Client: What is the target, and where does the binder sit?

Consultant: It is the TIR domain of human interleukin-1 receptor accessory protein. The binder, a nanobody, is modelled against several helices and their neighbouring loops. Structures and binding effects here all come from computation, not experiment.

Client: Here are the sequences, numbered sequentially along each chain rather than by an antibody scheme.

Target: KEYDIYVSYARNAEEEEFVLLTLRGVLENEFGYKLCIFDRDSLPGGIVTDETLSFIQKSRRLLVVLSPNYVLQGTQALLELKAGLENMASRGNINVILVQYKAVKETKVKELKRAKTVLTVIKWKGEKSKYPQGRFWKQLQVAM

Starting nanobody: EVQLVESGGGLVQPGGSLTLSCAASGFTFSFYAMAWYRQAPGKKRELVAGITYNGNTTYMDSVKGRFTISRDNAKNSVYLQMNSLRAEDTAVYYCATHVTRRSGGGYVLENLWGQGTLVTVSS

Structure prediction before any mutation:
């Protein structure tokens, strides 16, 4: 697989900052994983949906950054989640990992509701989670 | 607001050189992939060159060895150095990046294009 982790997240300022600075910083620089972050790694100008599916297929894991913004409005995020779950179910070719960045109470999204019943949800606890040797990162690495 | 502004186009003779610039604003430029595309009259827009956040580059075959894409993260800018220009390089050149736009009840990830800059290669 070309990538270790495809990161799926809502493109809101807070979530983008968490993904591009915090999550990427630790996973790439401390742990040495090769991340796929679409806006960073995919050249613009192509068909976004086709490129998204291609990158997910080239990745060992789909890491979903859950937040209210992810649930409410992420057309790109929903495509990514569906692709990850479908590939996991059909051949087990991708591991789907759920990181709760912010608490999400709403369960209208069928795909997410289904995923939460069978997959471990690893919770980000803000300040308590920022140290790379802490519990959050240990849990995340075990799920890898 | 995300914006891309191209400049540097003009009229040049075959064999000549031009440098195109694209100034970006409204996002964390250093974390985004950028690309140059071109469109000649009556033809489809085609990828010319791309550059990832960390400087990895891609080129279409017909420009490889003649064109160089680069980025300057301190100036939020991407450049296309075009050497050994040919008549078939005549086109409007566009800078591109990804942007999230509100659509209906959600957000859509799509391509954002600049206004374009015209390059004419003519004797």
């Amino acid at each position: 697989k070309e990538y270790d982790i495809y990161v799926s997240y809502a493109r809101n300022a807070e979530e983008e900052e968490f993904v591009l600075l915090t999550l990427r910083g630790v996973l790439e620089n401390e742990f040495g994983y090769k991340l796929c972050i679409f806006d960073r790694d995919s050249l613009p100008g192509g068909i976004v949906t086709d490129e998204t599916l291609s990158f997910i297929q080239k990745s060992r894991r789909l890491l979903v950054v859950l937040s209210p913004n992810y649930v409410l409005q992420g057309t790109q995020a929903l495509l990514e989640l569906k692709a990850g779950l479908e590939n996991m179910a059909s051949r087990g070719n991708i591991n789907v990992i759920l990181v709760q960045y912010k608490a999400v109470k709403e369960t209208k999204v069928k795909e997410l509701k289904r995923a939460k019943t069978v997959l471990t949800v690893i919770k980000w606890k803000g300040e308590k989670s920022k140290y790379p040797q802490g519990r959050f990162w240990k849990q995340l690495q075990v799920a890898m | 607001e995300v914006q891309l502004v191209e400049s540097g186009g003009g009229l040049v003779q075959p064999g000549g050189s031009l440098t195109l610039s694209c100034a970006a604003s409204g996002f964390t430029f250093s974390f985004y992939a950028m690309a140059w595309y071109r469109q000649a009259p009556g033809k489809k827009r085609e990828l010319v060159a791309g550059i990832t956040y960390n400087g990895n580059t891609t080129y279409m075959d017909s420009v490889k060895g003649r064109f160089t894409i680069s980025r300057d993260n301190a100036k939020n800018s991407v450049y296309l150095q075009m050497n050994s220009l040919r008549a078939e390089d005549t086109a409007v050149y566009y800078c591109a990046t990804h942007v999230t736009r509100r659509s209906g009840g959600g957000y859509v990830l799509e391509n954002l294009w600049g206004q374009g800059t015209l390059v004419t290669v003519s004797s």

Would T28->R/Y107->H hurt the binder's grip on the target?

Consultant: No, it is predicted to improve it. In CDR1, T28 has no steady contact, whereas R28 forms salt bridges with the target's acidic E16 and E17. In CDR3, H107 keeps the backbone pairing with target Q73 and adds a hydrogen bond to it, but loses the bonds to T75. This candidate becomes the parent, the design that further substitutions build on.

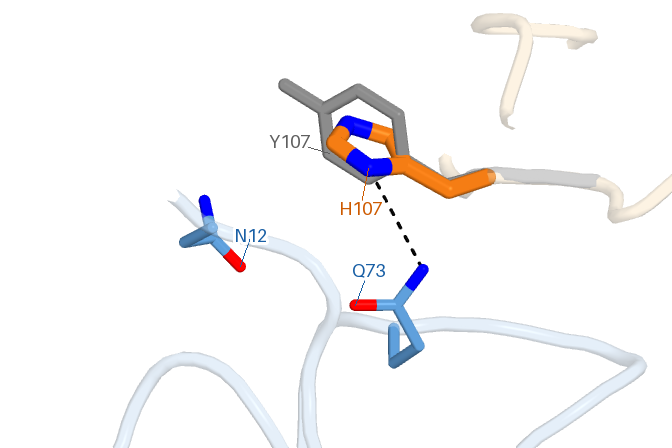
Y107->H beside target N12 and Q73, with the old side chain gray, the new one orange and target residues blue. Only one of the repeated predictions is pictured each time, with dashes for its possible hydrogen bonds; only those that persist from model to model count as bonds in the text.

Client: H98->L: good idea or bad idea for binding?

Consultant: Bad idea; predicted binding drops sharply. H98 in CDR3 rests against target F38, S42 and P44. Leucine keeps the hydrophobic partners but loses S42, suggesting that this spot needs more than a greasy side chain.

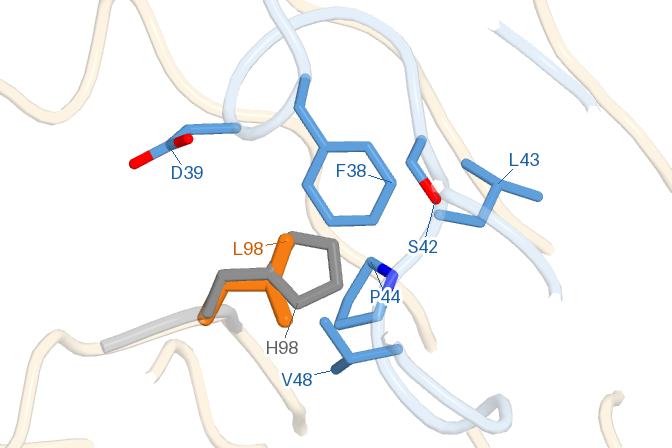
H98->L among target F38, S42 and P44.

Client: Is R28->I/Y32->Q/N111->V something I'd regret ordering?

Consultant: Probably; modelled binding gets worse. I28 gives up the salt bridges, Q32 in CDR1 loses tyrosine's hydrogen bonds to target E16 and D39, and V111 in CDR3 cannot bond to the target's G45 and G46 backbone as asparagine does. Any of these polar losses could be responsible.

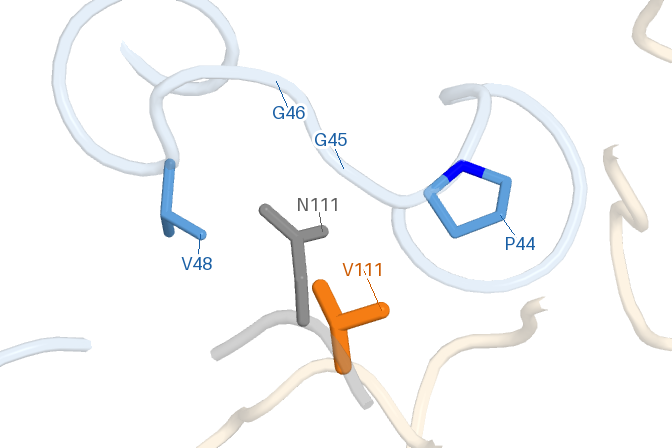
N111->V beside target P44, G45 and G46.

Client: Does F31->E impair binding?

Consultant: No, predicted binding is about unchanged, and the parent stays. F31 in CDR1 covers target L20, L21 and R24, while glutamate touches only L20. The ring's extra coverage appears dispensable here.

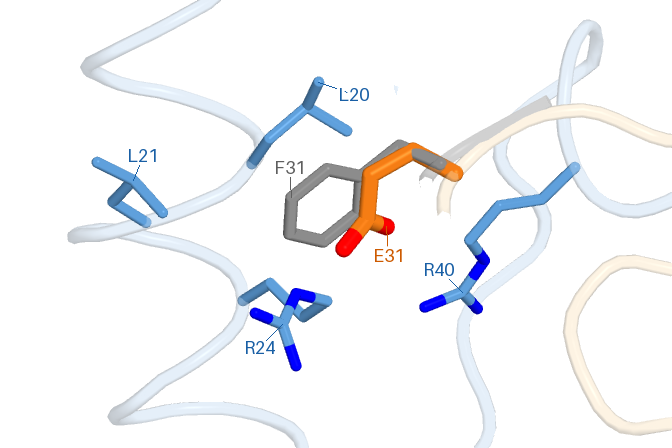
F31->E near target L20, L21 and R24.

Client: I need a binder at least as good as the parent. Does A35->V/H98->Y/L109->W clear that bar?

Consultant: No, it is predicted to fall far short. In the parent, A35 and H98 both meet target P44, and L109 lies against target R11, F38, V48 and Q76. Enlarging all three may overcrowd the interface, but the candidate cannot be placed reliably, so its contacts are unknown.

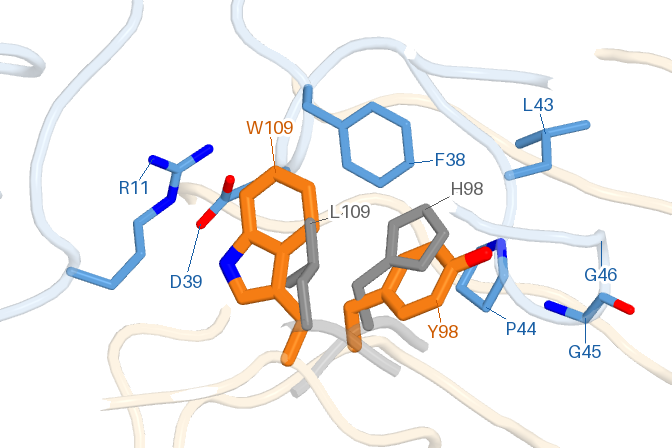
H98->Y/L109->W with target R11, F38 and P44.

Client: Would H107->Y weaken the grip?

Consultant: No, computed binding holds steady. The restored tyrosine still leans on target Q73, with its backbone pairing now at G74. The parent keeps H107, but since this candidate is simply the start plus T28->R, the arginine probably explains the earlier gain.

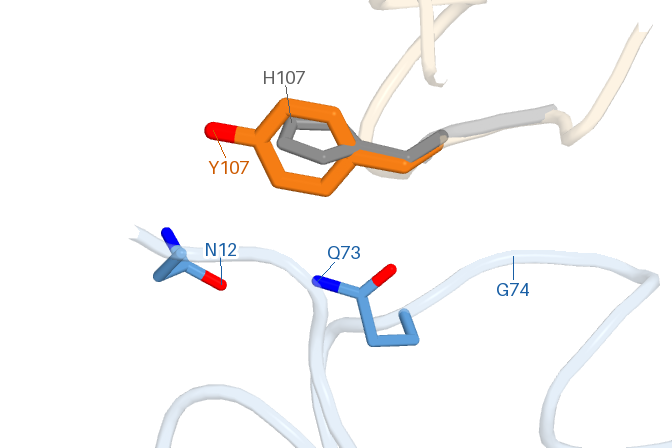
H107->Y beside target N12, Q73 and G74.

Client: Is T58->V/V99->I/N111->T a good idea or a bad one?

Consultant: A good one; predicted affinity rises. In CDR2, V58 settles against target L43, which threonine only grazes, a sensible hydrophobic match. T111 keeps a hydrogen bond to the target's G45 backbone, and CDR3 position 99 has no steady contact either way. Binder H98 also gains a bond to the target's S42 backbone. The credit can't be divided, and all three substitutions enter the new parent.

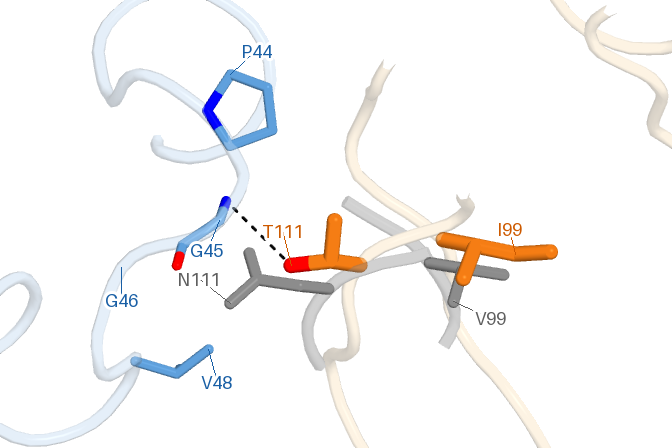
V99->I/N111->T with target P44, G45 and G46.

Client: Would I regret ordering R28->I/A33->S/H98->Y?

Consultant: Probably; binding is predicted to get much worse. I28 loses the salt bridge to target E16. S33 in CDR1 adds hydrogen bonds to the target's R40 and S42 backbone, and Y98 reaches target E51. These new bonds apparently don't compensate for the lost charge or altered fit.

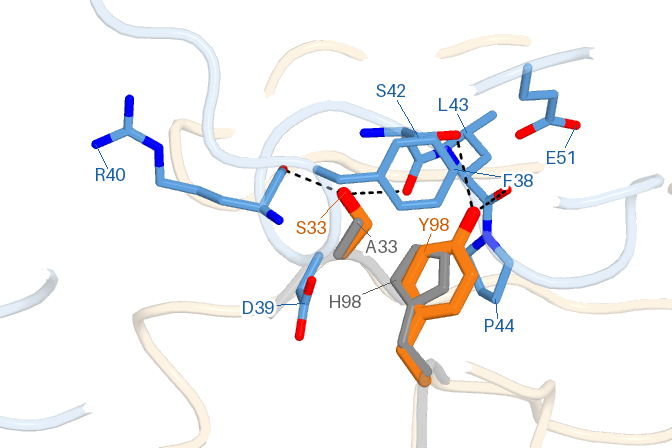
A33->S/H98->Y among target R40, S42, L43 and E51.

Client: Is binding impaired by R28->T/F31->Y/A33->S?

Consultant: Yes, severely, in the prediction. T28 loses the bridge to target E16, Y31 no longer touches target R24, and S33 trades contact with target L43 for hydrogen bonds to the nearby backbone. Burying a hydroxyl where alanine sits may be costly, though that effect isn't isolated.

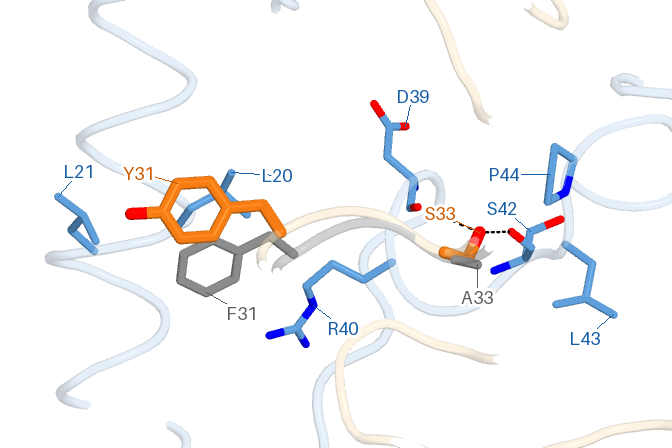
F31->Y/A33->S with target L20, L21, D39 and S42.

Client: Does H98->Y alone at least match the parent?

Consultant: No, its computed binding falls far below. Tyrosine keeps histidine's partners and adds target L43, but binder F31 comes away from target L20, L21 and R24. The larger ring may fit only by shifting the nanobody.

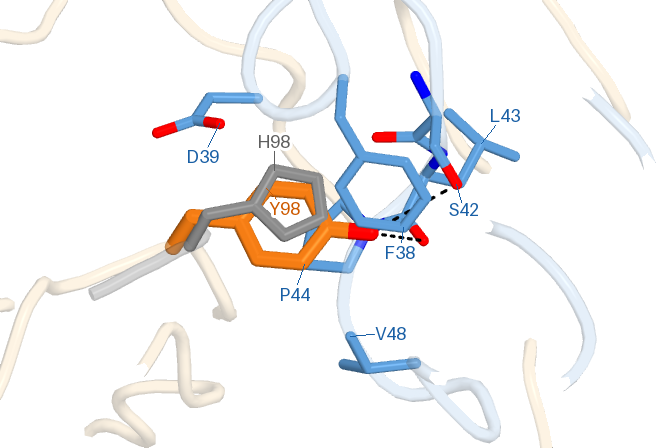
H98->Y among target F38, S42, L43 and P44.

Client: Would A96->I hurt the binder's hold?

Consultant: Yes, it is expected to weaken binding. Either residue at this CDR3 position touches target P44, but with isoleucine, the binder's framework Y37 loses both its packing and its hydrogen bond to that proline. The extra bulk seems to displace a useful neighbour.

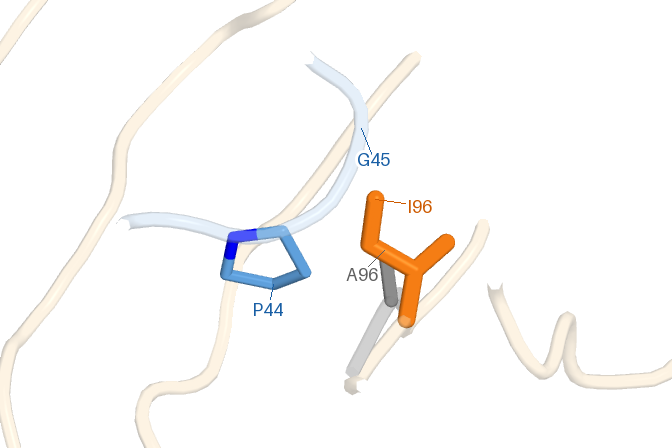
A96->I beside target P44 and G45.

Client: Y32->N/A33->S/H98->K: good or bad for binding?

Consultant: Bad; predicted affinity falls steeply. N32 loses the hydrogen bond to target E16, and S33 loses the backbone pairing with target D39. K98 forms a salt bridge with target E51, but a flexible chain may be a poor replacement for a compact ring.

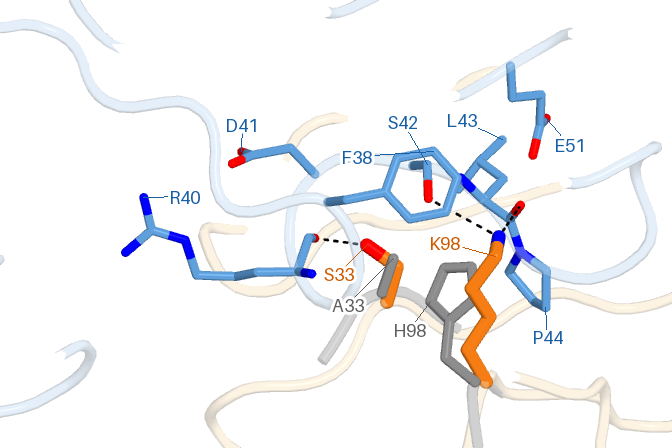
A33->S/H98->K with target R40, S42, L43 and E51.

Client: Would ordering F31->Y/Y32->R/V58->T be a cause for regret?

Consultant: Not really; modelled binding is about the same. Y31 adds a hydrogen bond to target R24, R32 stays against target D39 without tyrosine's bond to E16, and T58 still meets target L43. Small gains and losses may cancel. The parent stays.

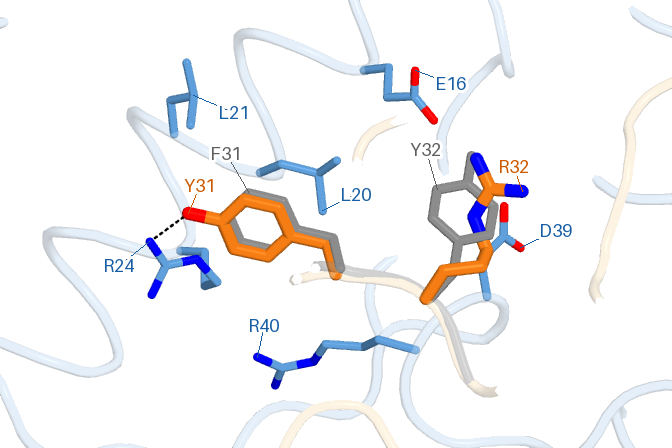
F31->Y/Y32->R near target E16, R24 and D39.

Client: Does R28->I/H98->F impair binding?

Consultant: Yes, the predicted loss is large. I28 cannot pair with target E16, and F98 fills histidine's place without its hydrogen bond to the target's S42 backbone. Binder F31 and Y32 lose contacts too. Either substitution could contribute.

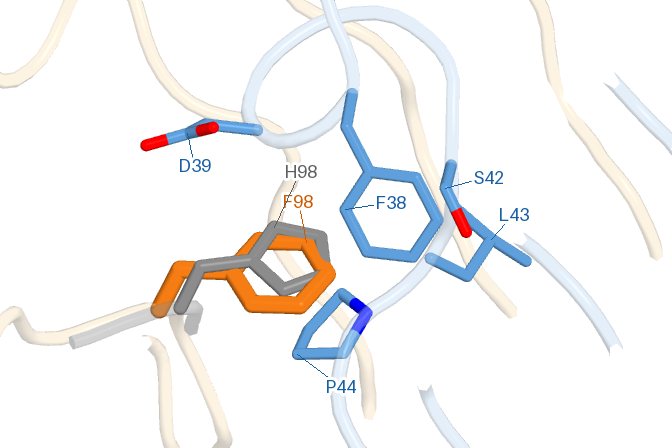
H98->F among target F38, D39, S42 and P44.

Client: Does Y32->G meet the parent's standard?

Consultant: No, it falls short in predicted binding. Removing the ring removes the hydrogen bond to target E16 and most contact with D39. Neighbouring binder F31 also leaves its patch, so a substantial side chain at 32 may help hold CDR1 in place.

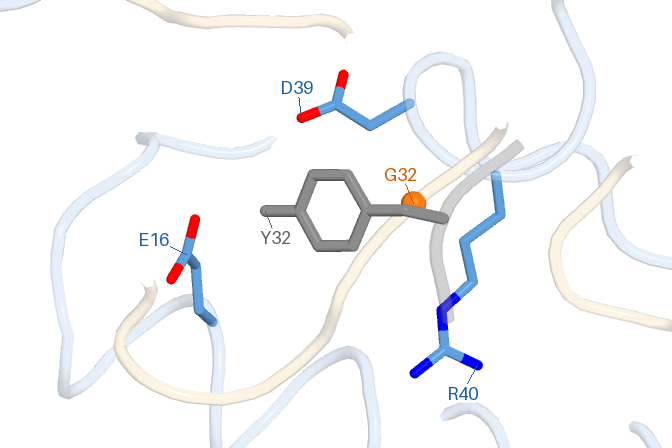
Y32->G near target E16, D39 and R40.

Client: Would S30->R loosen the grip?

Consultant: No, it is predicted to tighten it slightly, making this candidate the parent. S30 in CDR1 has no steady contact, and R30 lies near target R24, a like charge, which doesn't explain a gain. The benefit may be indirect: binder R28 now rests on target E17, and binder H107 pairs with the target's T75 backbone.

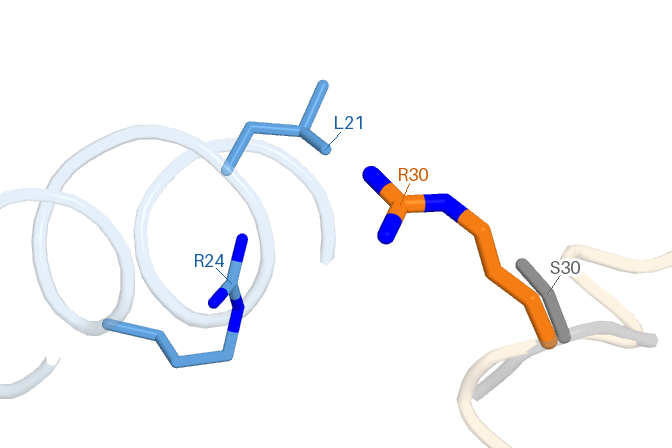
S30->R near target L21 and R24.

Client: Good idea or bad: T100->Y/G106->T?

Consultant: Neither, really; computed binding holds steady. In CDR3, Y100 keeps contact with target R11 and adds a hydrogen bond to Q73, while T106 meets target G74, which glycine only brushes. Lost bonds to target E17 and T75 may offset this. Neither substitution is kept.

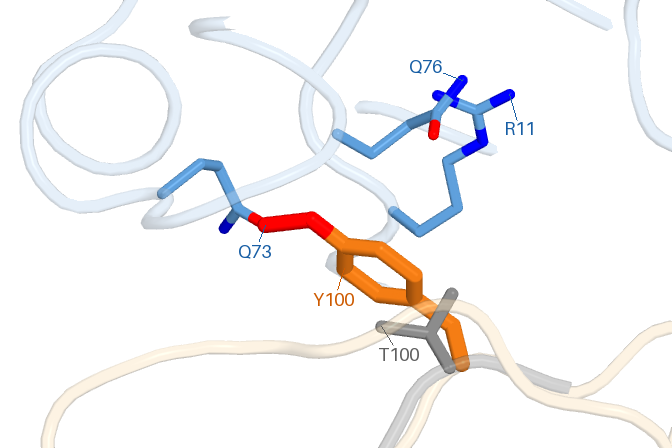
T100->Y beside target R11, Q73 and Q76.

Client: Is R28->T/H98->K/H107->Y an order I'd regret?

Consultant: Probably; expected binding is far worse. T28 forfeits the bridges to target E16 and E17, and K98 gains one to target E51 but loses the bond to S42's backbone. Y107 stays on target Q73. Since H107->Y alone is neutral in an earlier parent, the other two are likelier causes.

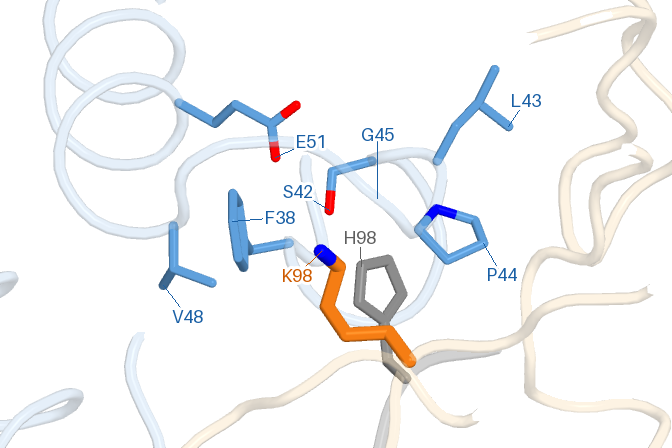
H98->K among target F38, S42, P44 and E51.

Client: Does R30->D/A33->V/G106->S compromise binding?

Consultant: Yes, predicted binding is greatly impaired. D30 has no steady contact, V33 adds contact with target P44, and S106, like glycine, only skims the target. Binder R28 loses its salt bridges. Aspartate may compete for that arginine, or valine may crowd the interface; the causes can't be separated.

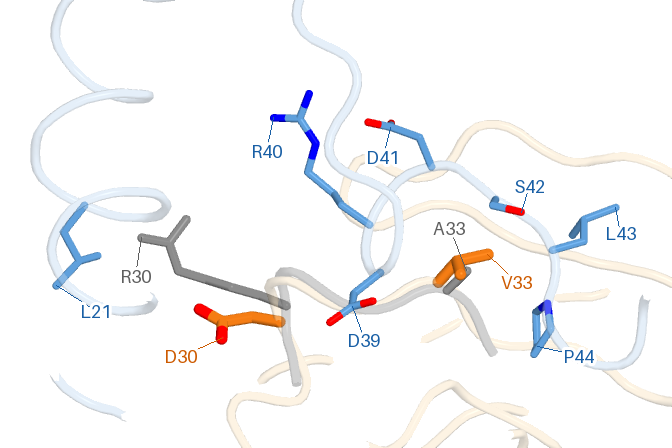
R30->D/A33->V with target L21, D39, L43 and P44.

Client: Which design comes out best overall?

Consultant: The one carrying T28->R/S30->R/T58->V/V99->I/Y107->H/N111->T. It is predicted to bind far better than the start, with a confidently modelled interface.

Final nanobody: EVQLVESGGGLVQPGGSLTLSCAASGFRFRFYAMAWYRQAPGKKRELVAGITYNGNTVYMDSVKGRFTISRDNAKNSVYLQMNSLRAEDTAVYYCATHITRRSGGGHVLETLWGQGTLVTVSS

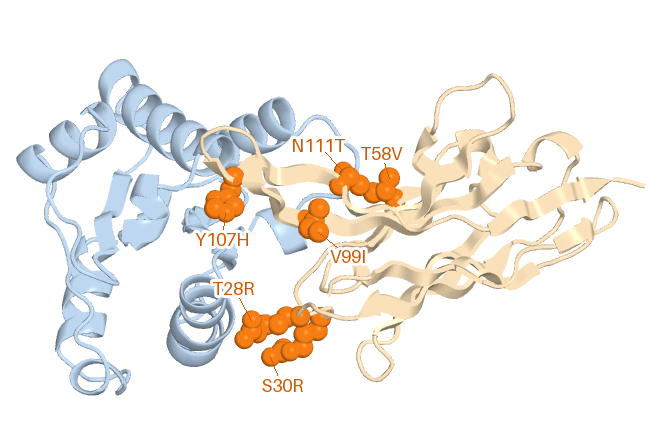
The final complex, with the target pale blue, the binder pale orange and side chains that differ from the start as orange spheres.

Client: So what does this target want from a binder?

Consultant: The predictions favor a close fit around the target's F38 to G46 stretch. Binder position 98 prefers histidine, probably because it is both compact and polar: leucine and tyrosine each do much worse alone, as do combinations containing phenylalanine or lysine. Alanine suits 96, apparently leaving room for binder Y37. It is also the safer choice at 33 and 35, though that evidence comes only from combined substitutions.

Around that core, they favor arginine at binder 28, facing target E16 and E17, and a large side chain such as tyrosine at 32, against target D39. Binder V58, I99 and T111 help as a group, and R30 adds a little. Positions 31, 100, 106 and 107 tolerate some variety.

They argue against replacing H98, removing the charge at 28, stripping the side chain from 32, or adding bulk around target P44, even when the new residue makes additional contacts of its own.